Nanobody variants against a Bifidobacterium DUF2442 protein

The target is a DUF2442 domain-containing protein from Bifidobacterium.

Target sequence: MIEINGIMYASNPTPEIKVTAARTTGDHILLVTFSTGETRLVDATEWYDSPAFRPLQDEDVFENFEIDHGVLTWENGDVDISPTYLYDHSYEYSTIR

Starting nanobody (VHH), numbered sequentially along the chain: QVQLQESGGGLVQPGGSLRLSCAASGFTFSRSEMGWVRQAPGEGREWVSAISPTGSRTYYADSVKGRFTIARDNVKNTLYLLMDSLKSDDTAVYYCARVAIIYAYNKADFDYWGQGTQVTVSS

In silico complex, binder last:
Amino acid sequence: MIEINGIMYASNPTPEIKVTAARTTGDHILLVTFSTGETRLVDATEWYDSPAFRPLQDEDVFENFEIDHGVLTWENGDVDISPTYLYDHSYEYSTIR
Amino acid sequence: QVQLQESGGGLVQPGGSLRLSCAASGFTFSRSEMGWVRQAPGEGREWVSAISPTGSRTYYADSVKGRFTIARDNVKNTLYLLMDSLKSDDTAVYYCARVAIIYAYNKADFDYWGQGTQVTVSS
Repeated sequence: MIEINGIMYASNPTPEIKVTAARTTGDHILLVTFSTGETRLVDATEWYDSPAFRPLQDEDVFENFEIDHGVLTWENGDVDISPTYLYDHSYEYSTIR
Repeated sequence: QVQLQESGGGLVQPGGSLRLSCAASGFTFSRSEMGWVRQAPGEGREWVSAISPTGSRTYYADSVKGRFTIARDNVKNTLYLLMDSLKSDDTAVYYCARVAIIYAYNKADFDYWGQGTQVTVSS
């Protein structure tokens, strides 16, 4: 972090995060494994206010995802999400089931 | 209600510098991704930059990388854009915005933005 005039700036970028695996548990929930080694829970319904993600409200569309060069995608690559953003908005996954 | 109010725009010569400010209220600023969007005359809106809630991650469009610096002050609930080495291509209305989603490949959607501040770069 670098401070200029009392304002904090990032001095070193966070390492790039990638998606290495994903599966769904249904109900618009993904379990996503990241390049950090963590598997985290992702709630896709949080995205549906964005017009780009509204098609994923259809369960068949939501479930038809791919990982393309570490990026989670839908609709043949037309819909994607930043892996770092995804990680930052994911939840710790409990192993209790 | 979310309110975003930009300031700091103006007329500057090529190669000059400006600092834009954005006062934020009506939401928990320190927990929100924030960004800047610009719109040149006759053009659509172009994403410029975004910053994580803590400031630890910053994102820039290729057109401004290395010249612009995004920053935030979570005590004052203020977002900044430091613009250096300004070019005529940077002439636009600049909007402070709250990020809705960040996509891969330097794209984001925004759910709220202010009224904008004019930046004009001309000799």

All structures and outcomes described here are computed predictions, and none has been measured in the laboratory.

1. Ile101Tyr, in the binder's CDR3 loop, gives a large predicted loss. In the starting design, which serves as the template, the isoleucine sits against a hydrophobic cluster formed by target Trp47, Phe53, Ile81 and Tyr85. With tyrosine, the binder cannot be placed reliably. A longer, rigid side chain with a polar tip probably fits this cluster poorly, and Ile101 stays.

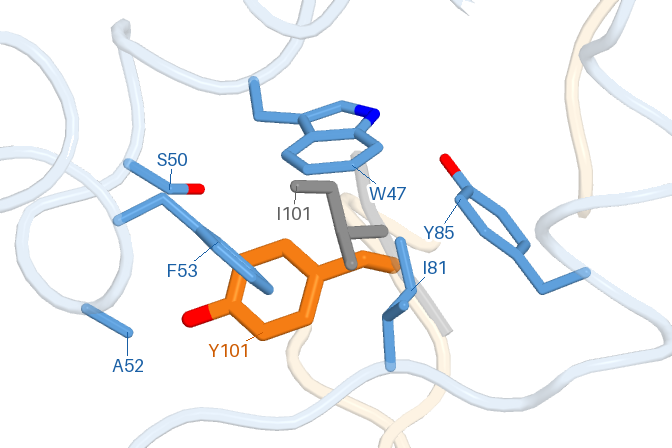
Ile101Tyr, with the old side chain in gray, the new one in orange, and target residues including Trp47, Phe53, Ile81 and Tyr85 in blue. Each close-up shows one of several predicted models, with close polar atoms joined by dashes; the description keeps to bonds found in a majority of the models.

2. With Tyr103His in CDR3, predicted binding is weaker. The template's tyrosine hydrogen-bonds to target Ser50 and rests against Ala52 and Phe53, while the histidine's contacts are uncertain. Its smaller, more polar ring may cover those two nonpolar helix residues less well. The template keeps tyrosine.

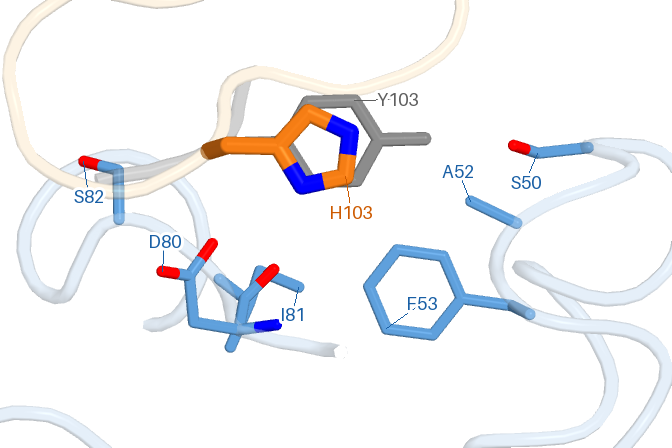
Tyr103His shown with target Ser50, Ala52 and Phe53.

3. The CDR3 replacement Ala100Trp makes the modelled interaction much weaker. Ala100 hydrogen-bonds to target Tyr85 through its backbone. Tryptophan has the same backbone groups, yet the variant has no dependable binding geometry, which suggests that its bulk disturbs the loop's shape or approach. Alanine is retained.

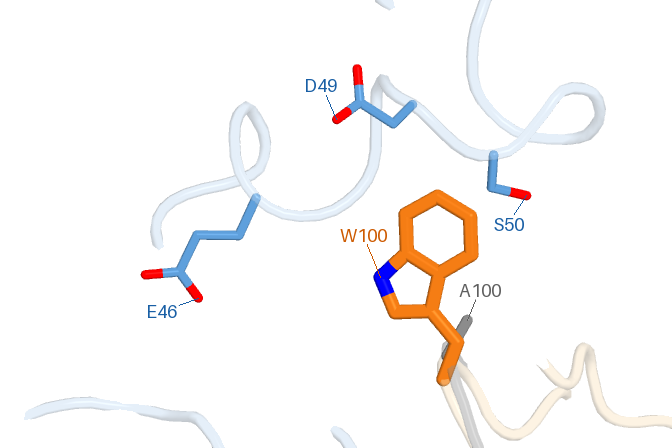
Ala100Trp and target residues Glu46, Asp49 and Ser50.

4. Ile102Thr, also in CDR3, brings a predicted loss. Ile102 forms a main-chain hydrogen bond with the backbone of target Ser82 and lies against both Ser82 and Tyr85. The variant's placement is too uncertain for a comparison of contacts. Threonine keeps the branched shape but introduces a hydroxyl, so a plausible reading is that this position prefers a fully nonpolar side chain. The replacement is dropped.

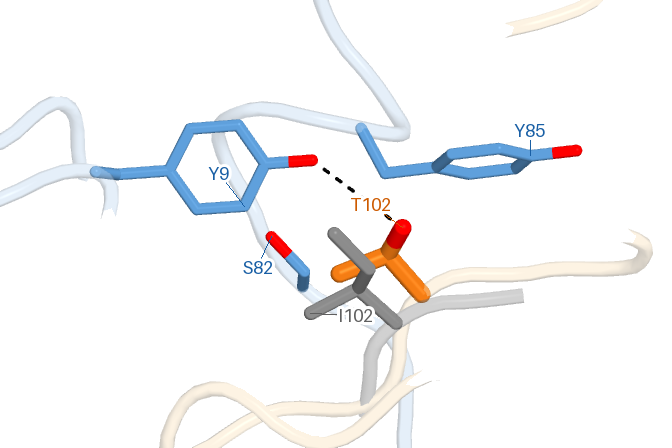
Ile102Thr with Tyr9, Ser82 and Tyr85 of the target.

5. In CDR2, Tyr59Ser leaves predicted binding far weaker. The tyrosine only grazes target Thr84, and the serine variant has no trustworthy arrangement on the target. So small a contact does not explain the size of the loss, although the ring could be supporting the binder's own loops. Tyr59 remains in the template.

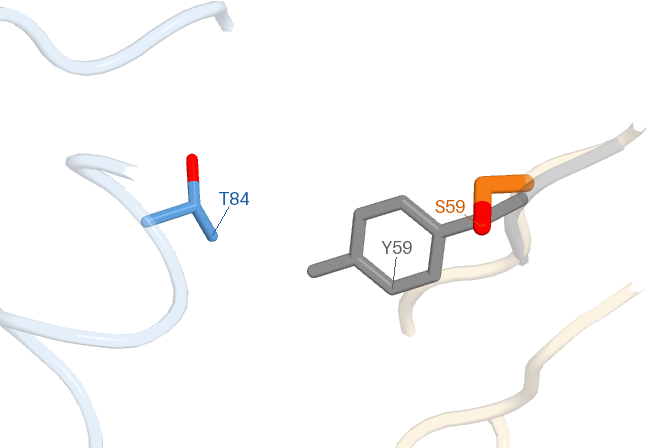
Tyr59Ser with target Thr84, the variant overlaid on the template's pose.

6. This step combines Glu33Gly in CDR1 with Ile102Val and Tyr105Asn in CDR3, for a large predicted loss. In the template, Glu33 lies against target Tyr85 and His89 and hydrogen-bonds to the latter. Binder Ile102 engages target Ser82 and Tyr85, while binder Tyr105 just brushes target Asp68, Val71 and Asp80. No reliable complex emerges for the variant. Removing the glutamate side chain is a possible cause, but this step cannot separate the three replacements, and the set is discarded.

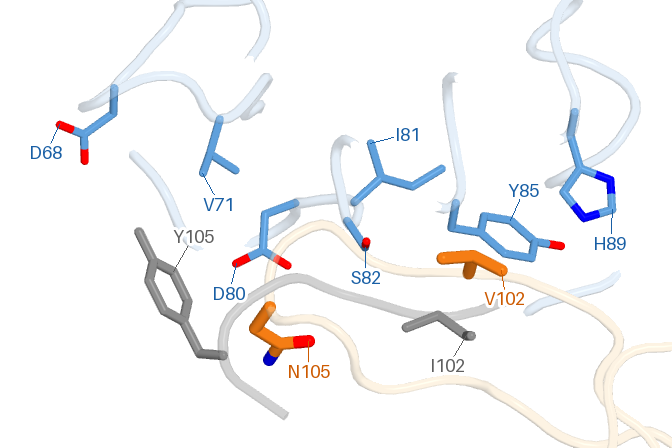
Ile102Val and Tyr105Asn superimposed on the template's pose, with target Asp68, Val71, Asp80, Ser82 and Tyr85.

7. The modelled interaction gets weaker with Asp109Phe in CDR3. The aspartate makes only marginal contact with target Ser50, and the phenylalanine's partners cannot be assigned with confidence. The contacts offer no clear reason for the loss, and the template is unchanged.

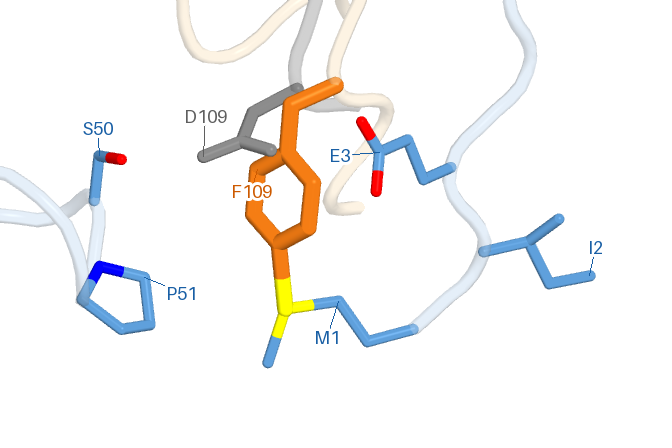
Asp109Phe with target Met1, Ile2, Glu3, Ser50 and Pro51.

8. Tyr103Glu in CDR3 produces a large predicted loss. It removes the ring that covers target Ala52 and Phe53, along with the hydroxyl available to Ser50, and leaves the binding mode unresolved. A carboxylate is costly to strip of water and offers little to a nonpolar patch. That could be why glutamate fares worse than histidine, which at least keeps an aromatic ring. Tyr103 stays.

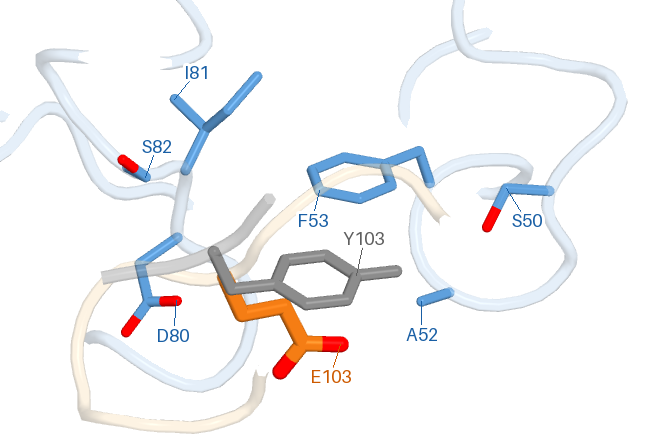
Tyr103Glu, with Ser50, Ala52 and Phe53 among the target residues drawn.

9. Thr58Gln in CDR2, together with Ile102Val and Asp109Glu in CDR3, makes predicted binding stronger. Thr58 skims target Ala10, whereas the glutamine has no persistent partner on the target. Val102 preserves the backbone hydrogen bond to target Ser82 and the packing against Ser82 and Tyr85. Binder Glu109 remains peripheral, lightly touching target Pro51 as well as Ser50. These small differences do not reveal which replacement matters. All three pass into the new template.

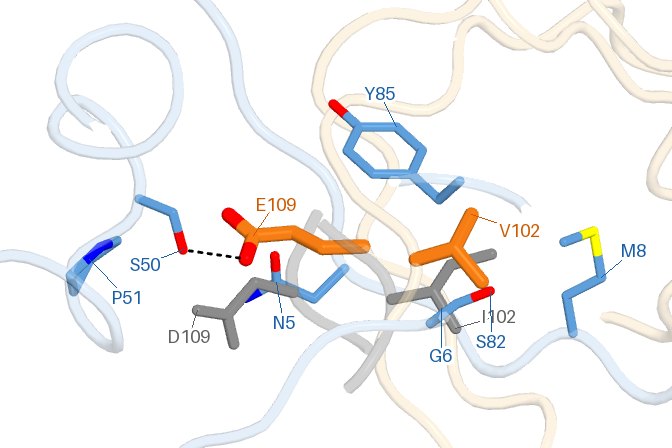
Ile102Val and Asp109Glu with target Ser50, Pro51, Ser82 and Tyr85.

10. Val102Ile restores the earlier CDR3 residue and gives a predicted loss against the new template. Both residues make the same backbone bond to target Ser82 and rest on Ser82 and Tyr85, so the contacts do not distinguish them. The single replacement does show that valine is favored in this background. Taken with the threonine result, it suggests a snug site suited to a compact, nonpolar side chain. Val102 is kept.

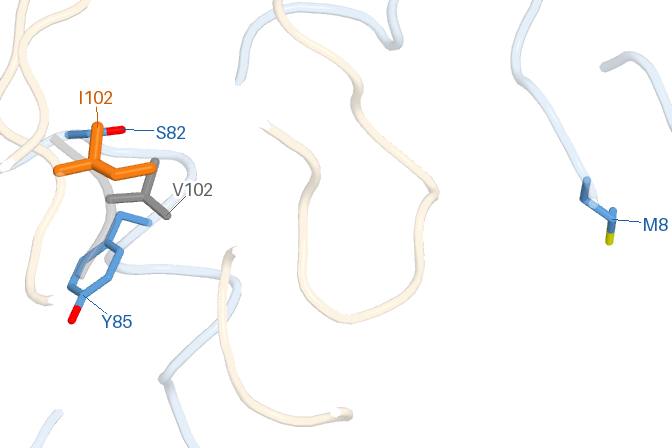
Val102Ile alongside target Met8, Ser82 and Tyr85.

11. Three CDR3 replacements, Tyr105His, Asp111Glu and Tyr112Arg, weaken the modelled interaction sharply. In this template Tyr105 has no lasting contact with the target, and binder Asp111 and Tyr112 only just reach target Ile2. The variant cannot be positioned with confidence. Direct contacts explain little here; an effect on the conformation of CDR3 is possible, but cannot be traced to any one replacement. None is carried forward.

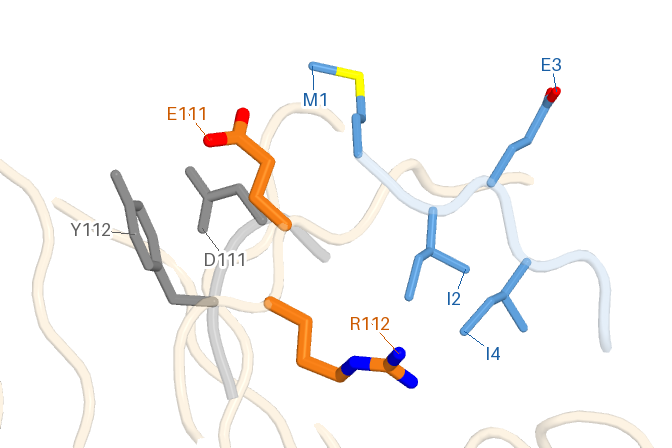
Asp111Glu and Tyr112Arg with target Met1, Ile2, Glu3 and Ile4.

12. Ala108Phe in CDR3 yields a predicted gain. The alanine has a glancing contact with target Ile7, while the phenylalanine finds no consistent target partner. The binder shifts on the target, and its Arg31 loses a hydrogen bond to the backbone of target His89. These changes do not account for the gain, which may arise indirectly from how the ring shapes the loop. Phe108 joins the template.

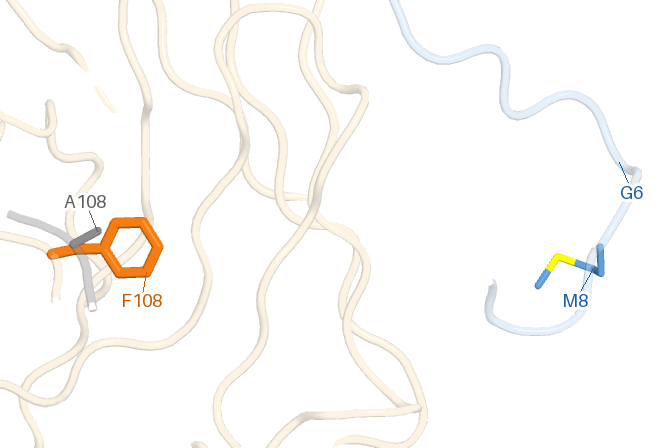
Ala108Phe shown with target Gly6 and Met8.

13. With Ser52Leu and Tyr59Leu in CDR2 and Val102Trp in CDR3, predicted binding is much weaker. Ser52 and Tyr59 sit at the fringe of the interface, near target Asp88 and Thr84 respectively, while Val102 is seated against target Ser82 and Tyr85. The variant's contacts are uncertain. Tryptophan may overfill a site where valine already outperforms isoleucine, but the step also removes Tyr59, which is sensitive to replacement in step 5. The template stands.

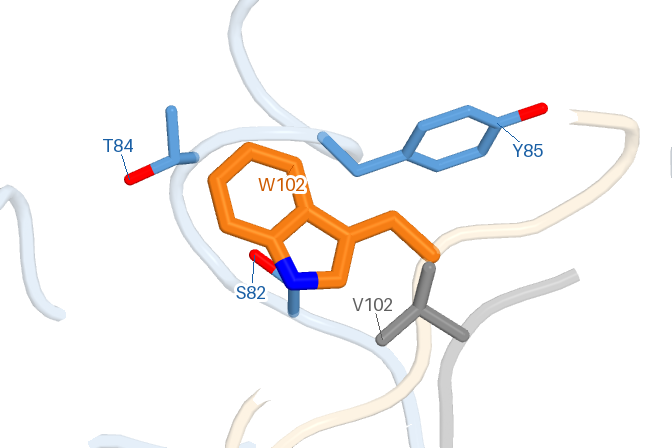
Val102Trp with target Ser82, Thr84 and Tyr85.

14. Arg57Asn in CDR2, combined with Val102Leu and Glu109His in CDR3, results in a large predicted loss. Arg57 forms a salt bridge with target Asp88 and lies along Thr14 and Thr84; the shorter, neutral asparagine retains only a faint contact with Thr84. Leu102 keeps valine's contacts, and binder position 109 trades a light touch on target Ser50 for equally light ones on Gly6 and Ile7. The binder also moves, bringing its framework Val37 against target Met8 and its own Trp47 against target Met8 and Ala10. The lost salt bridge may outweigh this new packing, though its effect is not isolated. The combination is set aside.

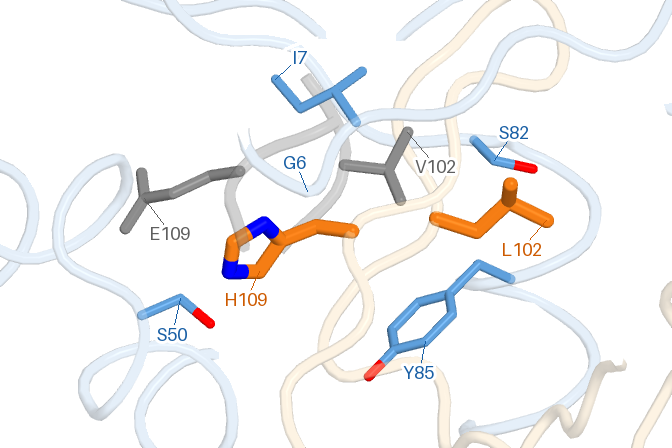
Val102Leu and Glu109His with target Gly6, Ile7, Ser50, Ser82 and Tyr85.

15. After Ile101Ser in CDR3, the modelled interaction is far weaker. Isoleucine's packing against target Trp47, Phe53, Ile81 and Tyr85 gives way to slight contacts with Ser50 and Phe53, and the binder changes position. Small, polar serine probably leaves the hydrophobic cluster unfilled. Since the larger tyrosine also loses heavily, both size and nonpolar character appear to matter. Ile101 is retained.

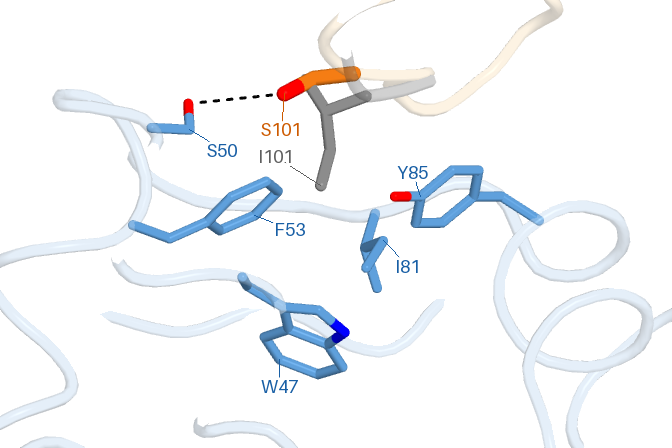
Ile101Ser with target Trp47, Ser50, Phe53, Ile81 and Tyr85.

16. Arg31Ser and Glu33Lys in CDR1, with Ser52Gly in CDR2, give a large predicted loss. Arg31 only brushes target His89 and Tyr91, as binder Ser52 does target Asp88. Glu33 is more closely engaged, resting on target Tyr85 and His89 and hydrogen-bonding to His89, despite the nearby negative charge of Asp88. Lysine might seem a better partner for that charge, but the variant has no reliable binding mode. Losing glutamate's hydrogen bond could cost more than the charge reversal returns, although the other two replacements may contribute. All three are dropped.

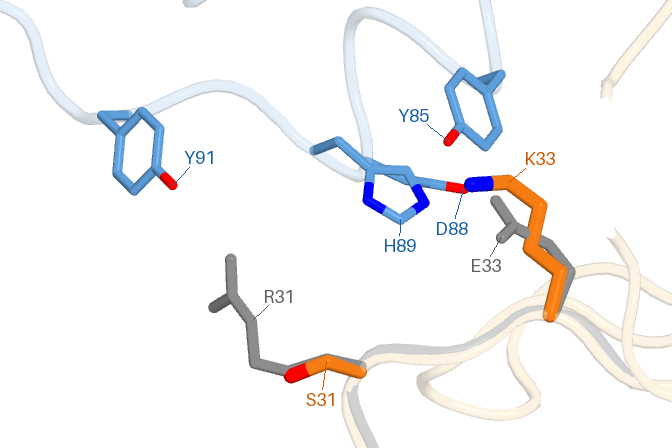
Glu33Lys and Arg31Ser overlaid on the template's pose, with target Tyr85, Asp88, His89 and Tyr91.

17. Predicted binding is weaker with Tyr103Phe in CDR3. Both rings lie on target Ala52 and Phe53. The tyrosine in this template no longer hydrogen-bonds to target Ser50, so that bond cannot explain the difference. Elsewhere, binder Ser56 gains a backbone hydrogen bond to target Thr14 and binder Glu109 settles against target Ser50, but binder Ile101 loses its packing on target Ile81. Removing the hydroxyl may subtly loosen the fit of CDR3 in the hydrophobic cluster. The template keeps Tyr103.

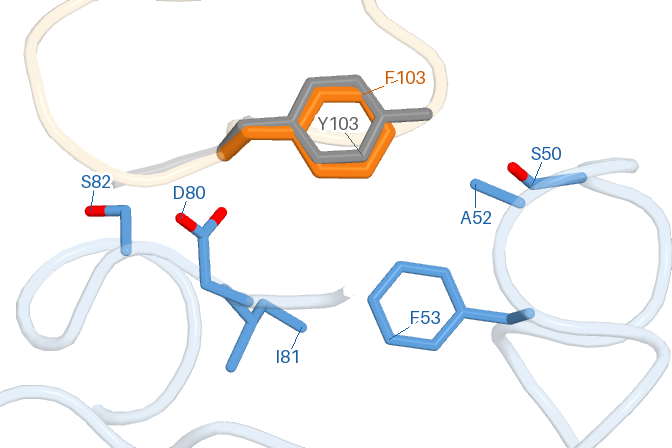
Tyr103Phe with target Ser50, Ala52, Phe53 and Ile81.

18. Glu33Gln in CDR1, plus Pro53Tyr and Arg57Thr in CDR2, makes the modelled interaction much weaker. All three original residues meet the same helical stretch of the target: Glu33 at Tyr85 and His89, Pro53 at Asp88, and Arg57 at Thr84 and Asp88. The variant's placement is unreliable. Threonine cannot form arginine's salt bridge, tyrosine is much bulkier than proline, and glutamine removes a charge, so any of them could contribute. The template is unchanged.

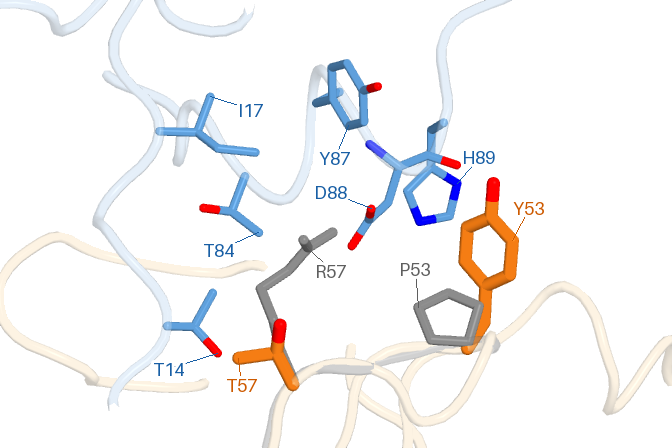
Arg57Thr and Pro53Tyr superimposed on the template's pose, with target Thr14, Thr84, Tyr87 and Asp88.

19. On its own, Glu33Gly in CDR1 causes a large predicted loss. Glycine has no side chain to lie against target Tyr85 and His89 or to hydrogen-bond with His89, and no dependable complex is obtained. The glutamate's contacts appear to be worth more than any repulsion from target Asp88, though added backbone flexibility may also play a part. This replacement could by itself account for the loss in step 6. Glu33 stays.

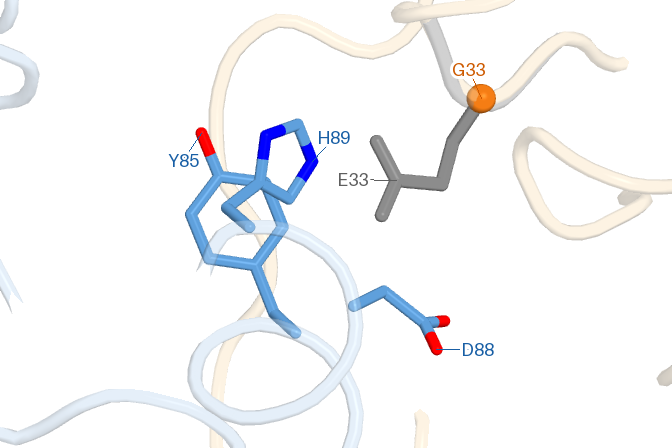
Glu33Gly laid over the template's pose, with target Tyr85, Asp88 and His89.

The best design overall is the template from step 12, which differs from the start by Thr58Gln, Ile102Val, Ala108Phe and Asp109Glu. Its predicted binding is much stronger than that of the starting design, and its interface is modelled with moderate confidence.

Final sequence: QVQLQESGGGLVQPGGSLRLSCAASGFTFSRSEMGWVRQAPGEGREWVSAISPTGSRQYYADSVKGRFTIARDNVKNTLYLLMDSLKSDDTAVYYCARVAIVYAYNKFEFDYWGQGTQVTVSS

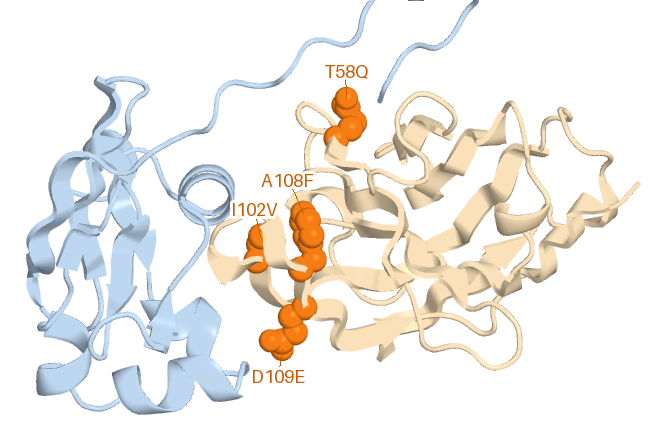
The whole final complex, with the target in pale blue, the binder in pale orange and the side chains that differ from the start as orange spheres.

The predictions favor a binder whose interface centers on CDR3 positions 100 to 104. Position 101 does best with isoleucine against target Trp47, Phe53, Ile81 and Tyr85. Position 102 prefers compact, nonpolar valine, with its backbone bonded to target Ser82. At 103, tyrosine over target Ala52 and Phe53 outperforms phenylalanine, histidine and especially glutamate. On either side, binder Ala100 and Ala104 make backbone hydrogen bonds to target Tyr85 and Asp80 respectively. Ala104 also rests on target Val71, though alternatives there are untested.

Along the target helix bearing Thr84, Tyr85, Asp88 and His89, the predictions favor keeping binder Glu33 for its packing and its hydrogen bond to His89. Binder Arg57 and Pro53 supply a salt bridge and packing at target Asp88, but the evidence for them comes only from combined replacements. Binder Tyr59 and Phe108 are favored despite little or no direct contact, so peripheral positions should not be assumed free to change. The choices to avoid, on these predictions, are great bulk at 100, a much larger or a small polar residue at 101, polarity or extra size at 102, a negative charge at 103, phenylalanine at 109, and cutting back the side chains at 33 and 59.